The target was the bacterial protein Aec77, or possibly one domain of it.

Target sequence: MFGDSGGQSSYSLRVVDESDRTSADCTPPFVALTGIRCSTAHITETDNAWLYSLSHQTSDFGESEWIHFTGTGYLLRTDAWSYPVLRLKRLGLSKTFRRLVVTLIRRYGVSLIHLDASAGYLPGLPTFDW

Starting minibinder sequence: SELIEILEALEQKLLIAIFEIVDNINFSEKEKNEFLDKMMDKQDKFFEYLYKEAEKIEKELNQ

Modelled complex:
């Protein structure tokens, strides 16, 4: 269950360099997105229940548009809103969860947060039994 | 509303500033977590009050 990586899991999407294409179709490069992957042990059981509910909303404008259930956790697109942490507060997510999200965004510069049951723990962040 | 939007921006900015302060203090990880927990609780209560006051002011001005 535990991964002792000593570090953080993050994701980067490589921007394809267009110097390999000479003339006829100047396609803009893909935007690189940075993510981090870490254990669902960093969230409380109550917040897990909220994330599950929010990720299963069926509305076209519901929270499932930025909070996705992955089968073993969740993927959050924190760049979907100007104030994602305030939105989490308004949705009822705990102070603990909001602290995690701010920490990940600030400390690691990420816009994607992948919480996964099989992922390792991040240093210096609390974990919860559930 | 415009006043509520200003308060929301201030709440986000204050939260970021609190985290920045903690990053610059030589706290243990436990002390950081305890400090942030307490400060965020105070911030939540303070802004709940400010939002309520802002709604009262906007209601009065729209009458």
């Amino acid at each position: 269950m535990f991964g002792d990586s000593g570090g953080q899991s993050s994701y980067s999407l490589r921007v394809v360099d267009e110097s390999d294409r000479t003339s006829a179709d100047c396609t803009p490069p893909f935007v690189a997105l940075t993510g981090i992957r870490c254990s669902t042990a960093h969230i409380t059981e109550t917040d897990n229940a909220w994330l599950y509910s929010l990720s299963h909303q069926t509305s076209d404008f519901g929270e499932s548009e930025w909070i996705h259930f992955t089968g073993t956790g969740y993927l959050l697109r924190t760049d979907a809103w100007s104030y994602p942490v305030l939105r989490l507060k308004r949705l009822g997510l705990s102070k603990t969860f909001r602290r995690l999200v701010v920490t990940l965004i600030r400390r690691y510069g990420v816009s994607l947060i992948h919480l996964d049951a099989s992922a390792g723990y991040l240093p210096g962040l609390p974990t919860f039994d559930w | 509303s415009e006043l509520i939007e200003i308060l929301e921006a201030l709440e986000q900015k204050l939260l970021i500033a609190i985290f920045e302060i903690v990053d610059n203090i030589n706290f243990s990880e436990k002390e950081k977590n305890e400090f942030l927990d307490k400060m965020m609780d105070k911030q939540d209560k303070f802004f709940e009050y400010l939002y309520k006051e802002a709604e009262k002011i906007e209601k009065e001005l729209n009458q």

Every complex described here was modelled, and every outcome is a prediction drawn from those models rather than a measurement.

The first variant, D41L in the binder's second helix, performed on a par with the starting design in silico. Asp41 had formed a salt bridge with the target's Lys95, which leucine only grazed, and the binder's Asp37 also lost its bonds to that lysine. These interactions appeared dispensable here, but the mutation brought no gain and was dropped.

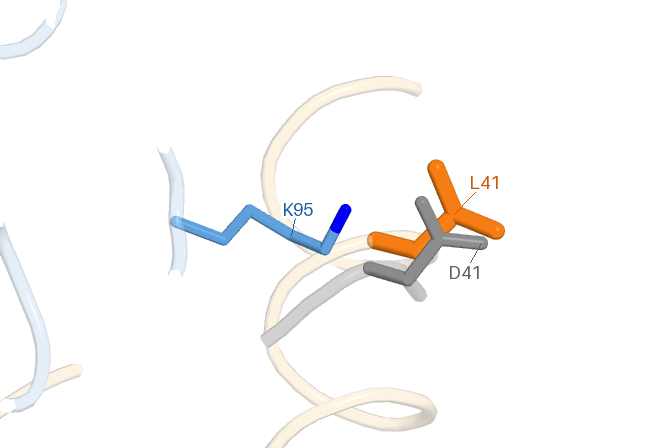
D41L beside the target's Lys95, with the old side chain in gray, the new one in orange and target residues in blue. Each close-up shows one of several predicted models, with close polar atoms joined by dashes; the text goes by what most predictions agree on, which may be fewer bonds.

Combining F19L, E29R, M40V and Y51Q gave a variant far inferior by the score. It could not be placed reliably on the target. The binder's Phe19 had rested against the target's Arg99, Val102, Thr103 and Arg106, and Met40 against Lys95, Arg98 and Arg99. Shrinking both may have hollowed out the interface, although no single mutation could be blamed.

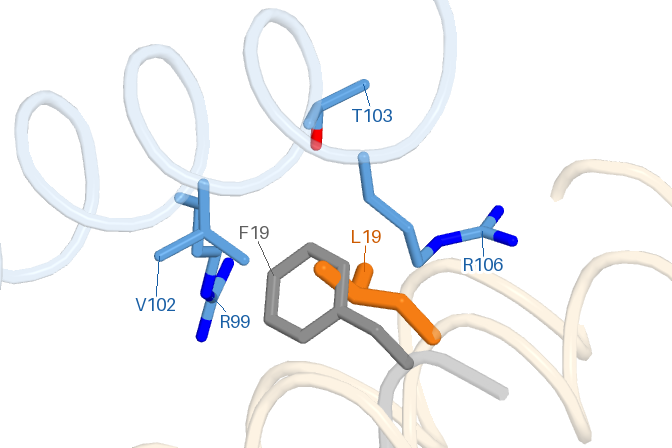
F19L with the target's Arg99, Val102, Thr103 and Arg106.

A variant carrying A9K, E29R, N33D and F35Y roughly matched the starting design, which remained the running best. The new Asp33 paired with the target's Arg99, but the binder's Asp37 lost its own salt bridge to that arginine, so one ion pair may simply have replaced another. Lys9 lay against the target's Tyr83 as alanine had, Arg29 scarcely reached Gly124, and Tyr35 made no lasting contact.

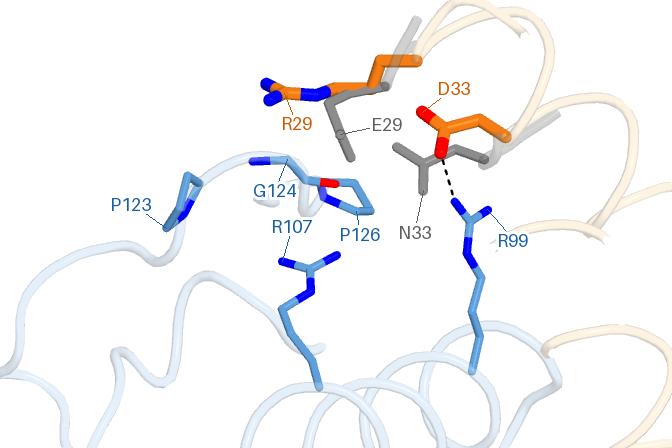
N33D and E29R with the target's Arg99, Arg107, Pro123, Gly124 and Pro126.

Y51I, in the second helix, underperformed in silico. Tyr51 had only brushed the target's Leu86 and Arg90, and isoleucine held no contact at all. Farther away, the binder's Leu15 lost its packing on the target's Val85 and Val102, suggesting that the tyrosine helped position the helices indirectly.

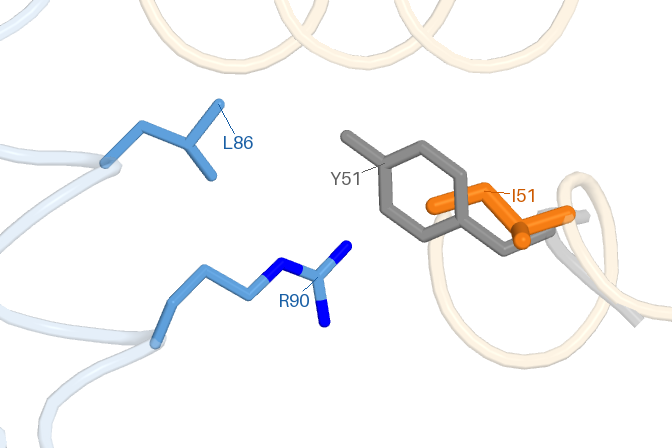
Y51I with the target's Leu86 and Arg90.

By the score, D44L was far inferior to the running best. The binder's Asp44 had made salt bridges with the target's Lys89 and Arg98, and with leucine there the model found no convincing binding mode. A hydrocarbon side chain cannot balance those positive charges, which probably made the acid an important anchor.

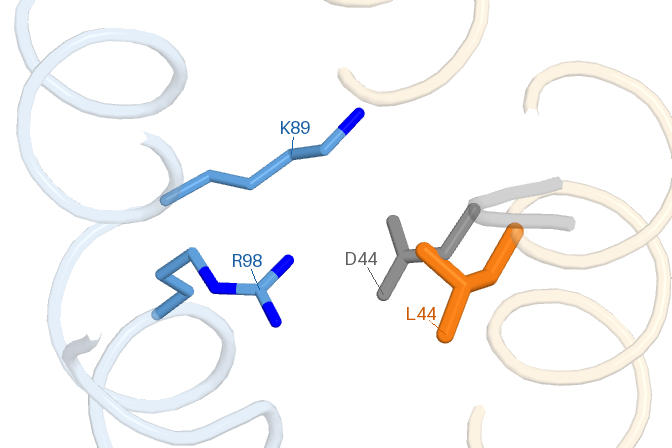
D44L with the target's Lys89 and Arg98.

I16F, in the first helix, outperformed the starting design in silico and became the running best. Isoleucine had hardly reached the target's Val102 and Arg106, whereas phenylalanine packed against both and against Val85 and Ile105. The larger ring apparently filled a hydrophobic patch that had been left open. Elsewhere, the binder's Asn33 gained a hydrogen bond to Arg99 as Asp37 lost its salt bridge there.

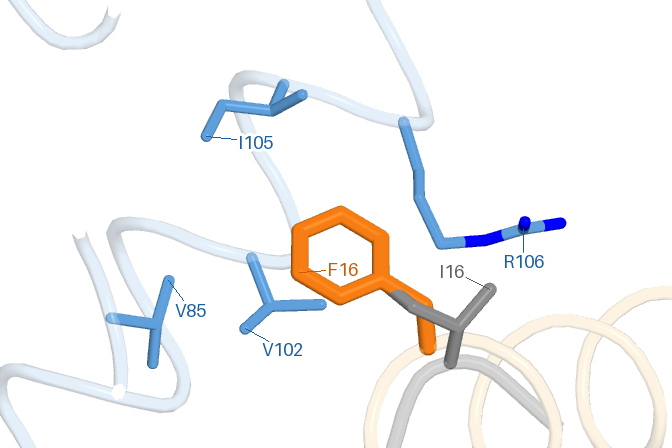
I16F with the target's Val85, Val102, Ile105 and Arg106.

Adding D37N left the score essentially unchanged, and the mutation was not kept. The binder's Asp37 had engaged the target's Lys95 through a salt bridge and a backbone hydrogen bond. Asparagine preserved the backbone bond and replaced the ion pair with another hydrogen bond, so a neutral polar group seemed sufficient.

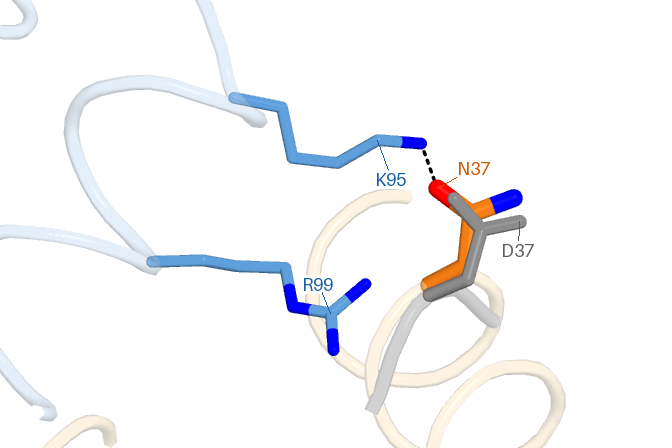
D37N with the target's Lys95 and Arg99.

The F16Y variant underperformed the running best in silico. Tyrosine still met the target's Val102 but gave up the packing that phenylalanine had made on Val85, Ile105 and Arg106. The rings differ only by a hydroxyl, which was probably too polar or too bulky for this greasy site.

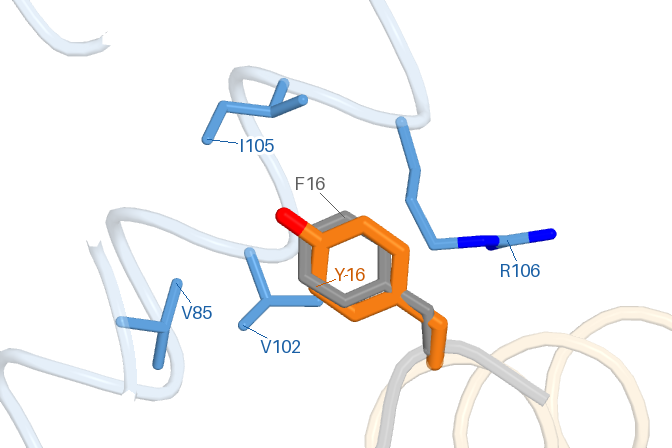
F16Y with the target's Val85, Val102, Ile105 and Arg106.

Q12N proved superior by the score and joined I16F in the running best. The binder's Gln12 had packed on the target's Tyr83 and hydrogen-bonded to the backbone of Val85 and Leu86. The shorter asparagine gave up those bonds and lay against Tyr83 and Leu86, while the binder's Glu8 also settled on Tyr83 and Phe16 left Val85. A closer fit around the tyrosine was possible, but the contacts did not clearly explain the gain.

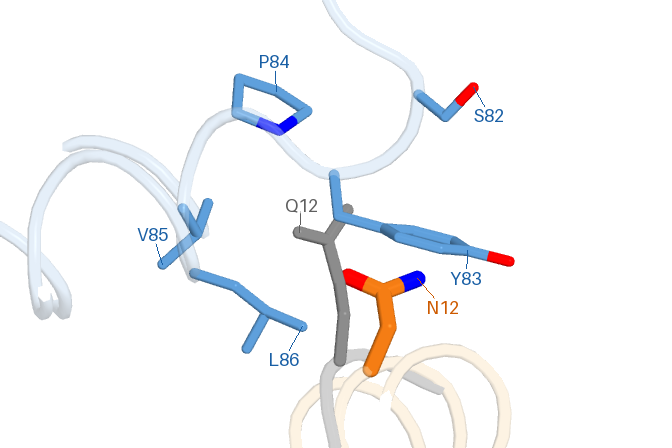
Q12N with the target's Ser82, Tyr83, Pro84, Val85 and Leu86.

With E11F, the design underperformed by a wide margin in silico. Glu11, in the first helix, had packed on the target's Leu86 and formed a salt bridge with Lys89. Phenylalanine did neither and merely skimmed Tyr83. The whole binder shifted, separating its Leu15 from Val102 and its Asp37 from Lys95, which suggested that the glutamate helped hold it in register.

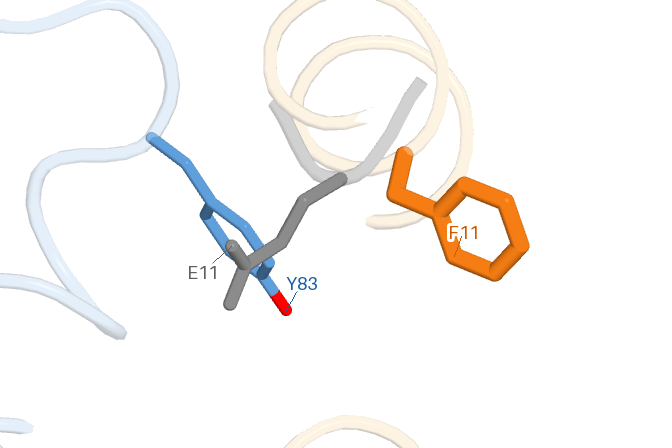
E11F near the target's Tyr83, with the old binder laid onto the new pose.

Together, A9R, E11K, N12S and D41E were far inferior by the score, and no dependable pose emerged. The binder had lost Asn12, which packed on the target's Tyr83 and Leu86, and carried a positive charge where Glu11 had paired with Lys89. Repulsion was a plausible contributor, though this variant could not separate the mutations.

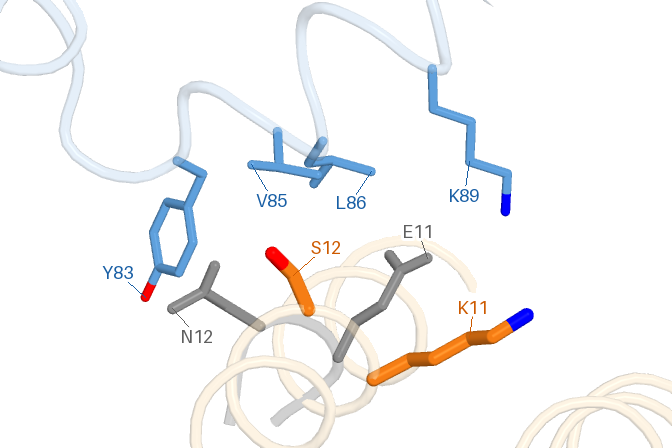
N12S and E11K with the target's Tyr83, Val85, Leu86 and Lys89.

The set E8A, F19L, D23E and D41N came out about level with the running best in silico and was not adopted. Ala8 gave up the salt bridge to the target's Arg90 but packed on Tyr83 and Leu86, and Leu19 retained only Val102. The longer Glu23 reached Arg107 as well as Arg106, and Asn41 hydrogen-bonded to Lys95. Gains may have offset losses, and leucine at position 19 was evidently tolerable in this company.

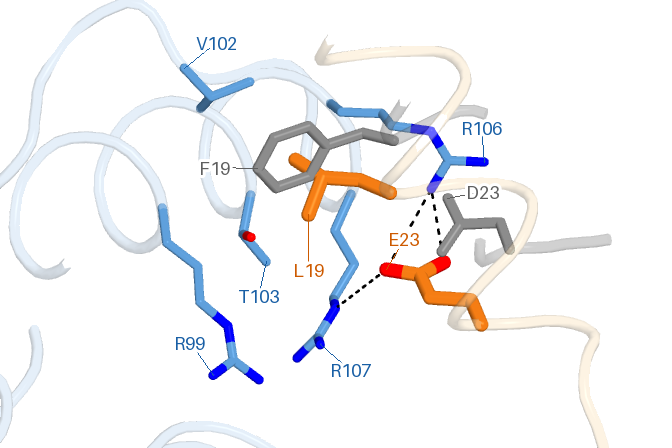
F19L and D23E with the target's Arg99, Val102, Thr103, Arg106 and Arg107.

F27M, in the loop between the binder's helices, made no appreciable difference to the score and was set aside. Neither side chain had a persistent contact with the target. Nearby, the target's Arg99 exchanged a hydrogen bond with the binder's Asn33 for a salt bridge with Asp37.

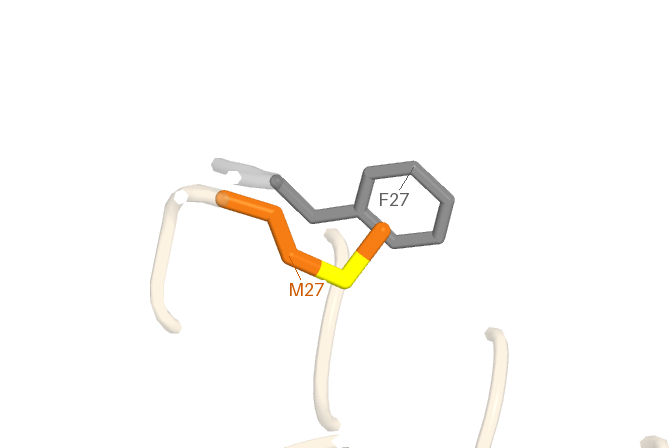
F27M, with no target residue close enough to be drawn.

In silico, M40Y greatly underperformed the running best. The binder's Met40 had packed on the target's Lys95, while tyrosine made only glancing contact with Lys95, Arg99 and Val102. The salt bridge from the binder's Asp23 to Arg106 disappeared, as did the packing of Phe19 on Arg99, despite a new ion pair between Glu29 and Arg107. A rigid ring probably could not settle where the flexible methionine had.

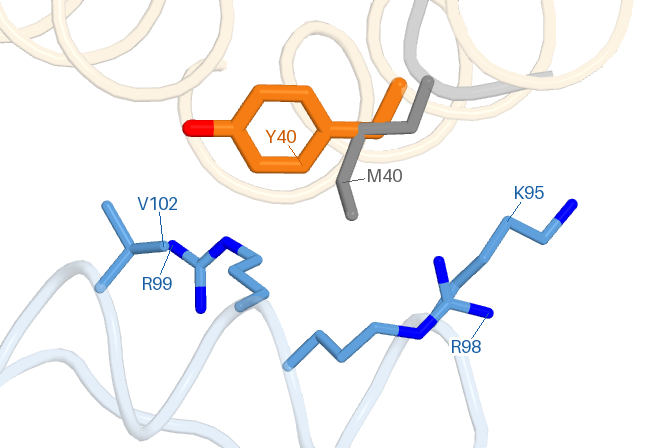
M40Y with the target's Lys95, Arg98, Arg99 and Val102.

E11K on its own was inferior by the score. Lysine kept the packing on the target's Leu86 but lost the salt bridge to Lys89, and contacts with Lys95, Arg99 and Arg106 loosened elsewhere. Since the packing survived, the negative charge seemed to be what mattered at binder position 11, consistent with the result for phenylalanine.

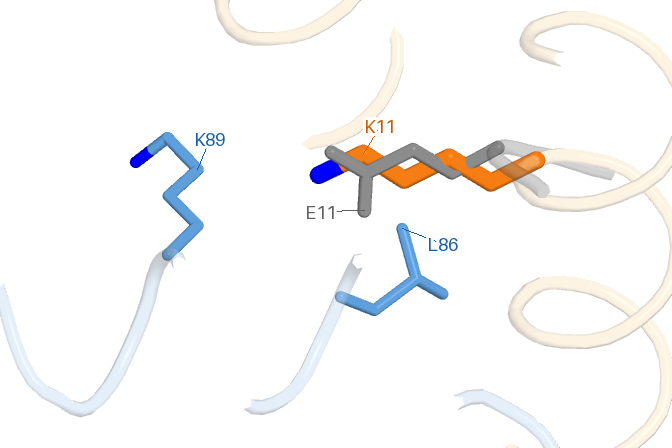
E11K with the target's Leu86 and Lys89.

A variant with E11R, E29V, L36F and M40R underperformed severely in silico, and its placement on the target was uncertain. It put arginines where Glu11 had paired with the target's Lys89 and where Met40 had lain against Lys95, and it enlarged Leu36, which had packed on Arg99. Adding positive charge opposite a basic surface was a likely cause, but individual effects were unresolved.

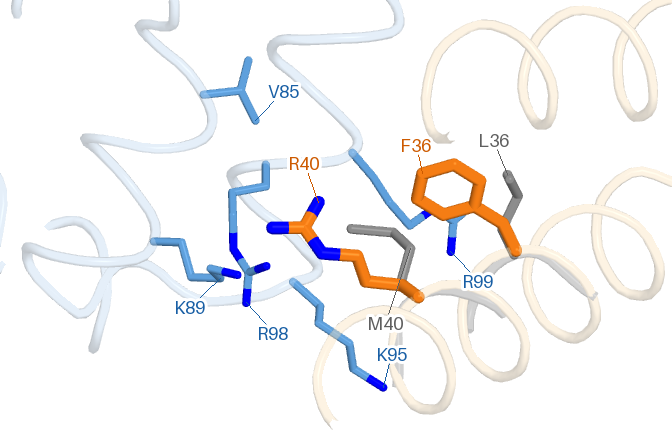
M40R and L36F with the target's Val85, Lys89, Lys95, Arg98 and Arg99, the variant laid onto the earlier design's pose.

The combination of A9R, V22A, N33D and D41S outperformed the running best in silico and was carried forward. Arg9 packed on the target's Tyr83, which alanine had barely reached, and Asp33 turned a hydrogen bond with Arg99 into a salt bridge. Ser41 hydrogen-bonded to Lys95 in place of an ion pair, while position 22 remained out of steady contact. None of these could be credited alone, particularly as N33D had also appeared in a variant that brought no gain.

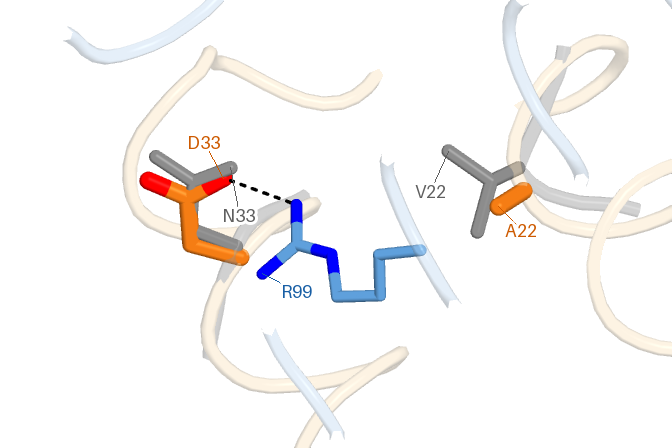
N33D and V22A with the target's Arg99.

This variant was the overall best, carrying A9R, Q12N, I16F, V22A, N33D and D41S. It was far superior to the starting design by the score, and its interface was predicted with confidence.

Final sequence: SELIEILERLENKLLFAIFEIADNINFSEKEKDEFLDKMMSKQDKFFEYLYKEAEKIEKELNQ

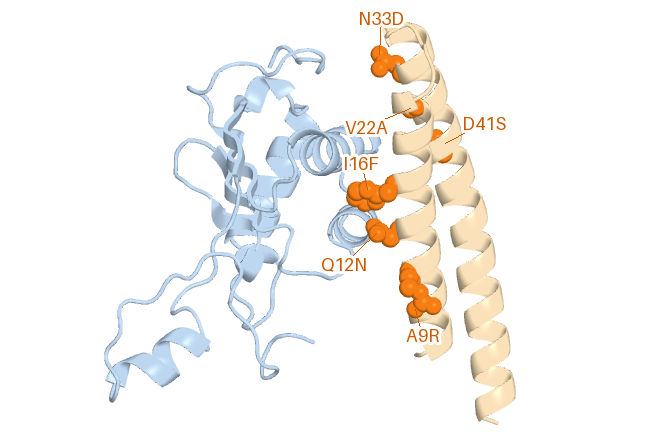
The final complex, with the target in pale blue, the binder in pale orange and side chains that differ from the start as orange spheres.

Against Aec77, the predictions favored a hydrophobic center bordered by acidic side chains. The binder's Leu15, Phe16 and Phe19 covered the target's surface around Val85, Val102 and Ile105, with phenylalanine preferred to isoleucine or tyrosine at position 16. The flexible Met40 lay along the target's Lys95 and Arg99, and asparagine suited binder position 12 better than glutamine, beside the target's Tyr83 and Leu86.

The best-supported charges were the binder's Glu11, facing Lys89, and Asp44, facing Lys89 and Arg98. Acids at binder positions 20, 23 and 33 also paired with the target's Arg106 and Arg99, though their value was not isolated, while positions 37 and 41 accepted neutral residues opposite Lys95. The predictions argued against removing the acid at 11 or 44, placing a bulky ring at 40, or exchanging Tyr51 for isoleucine, even though that tyrosine hardly touched the target.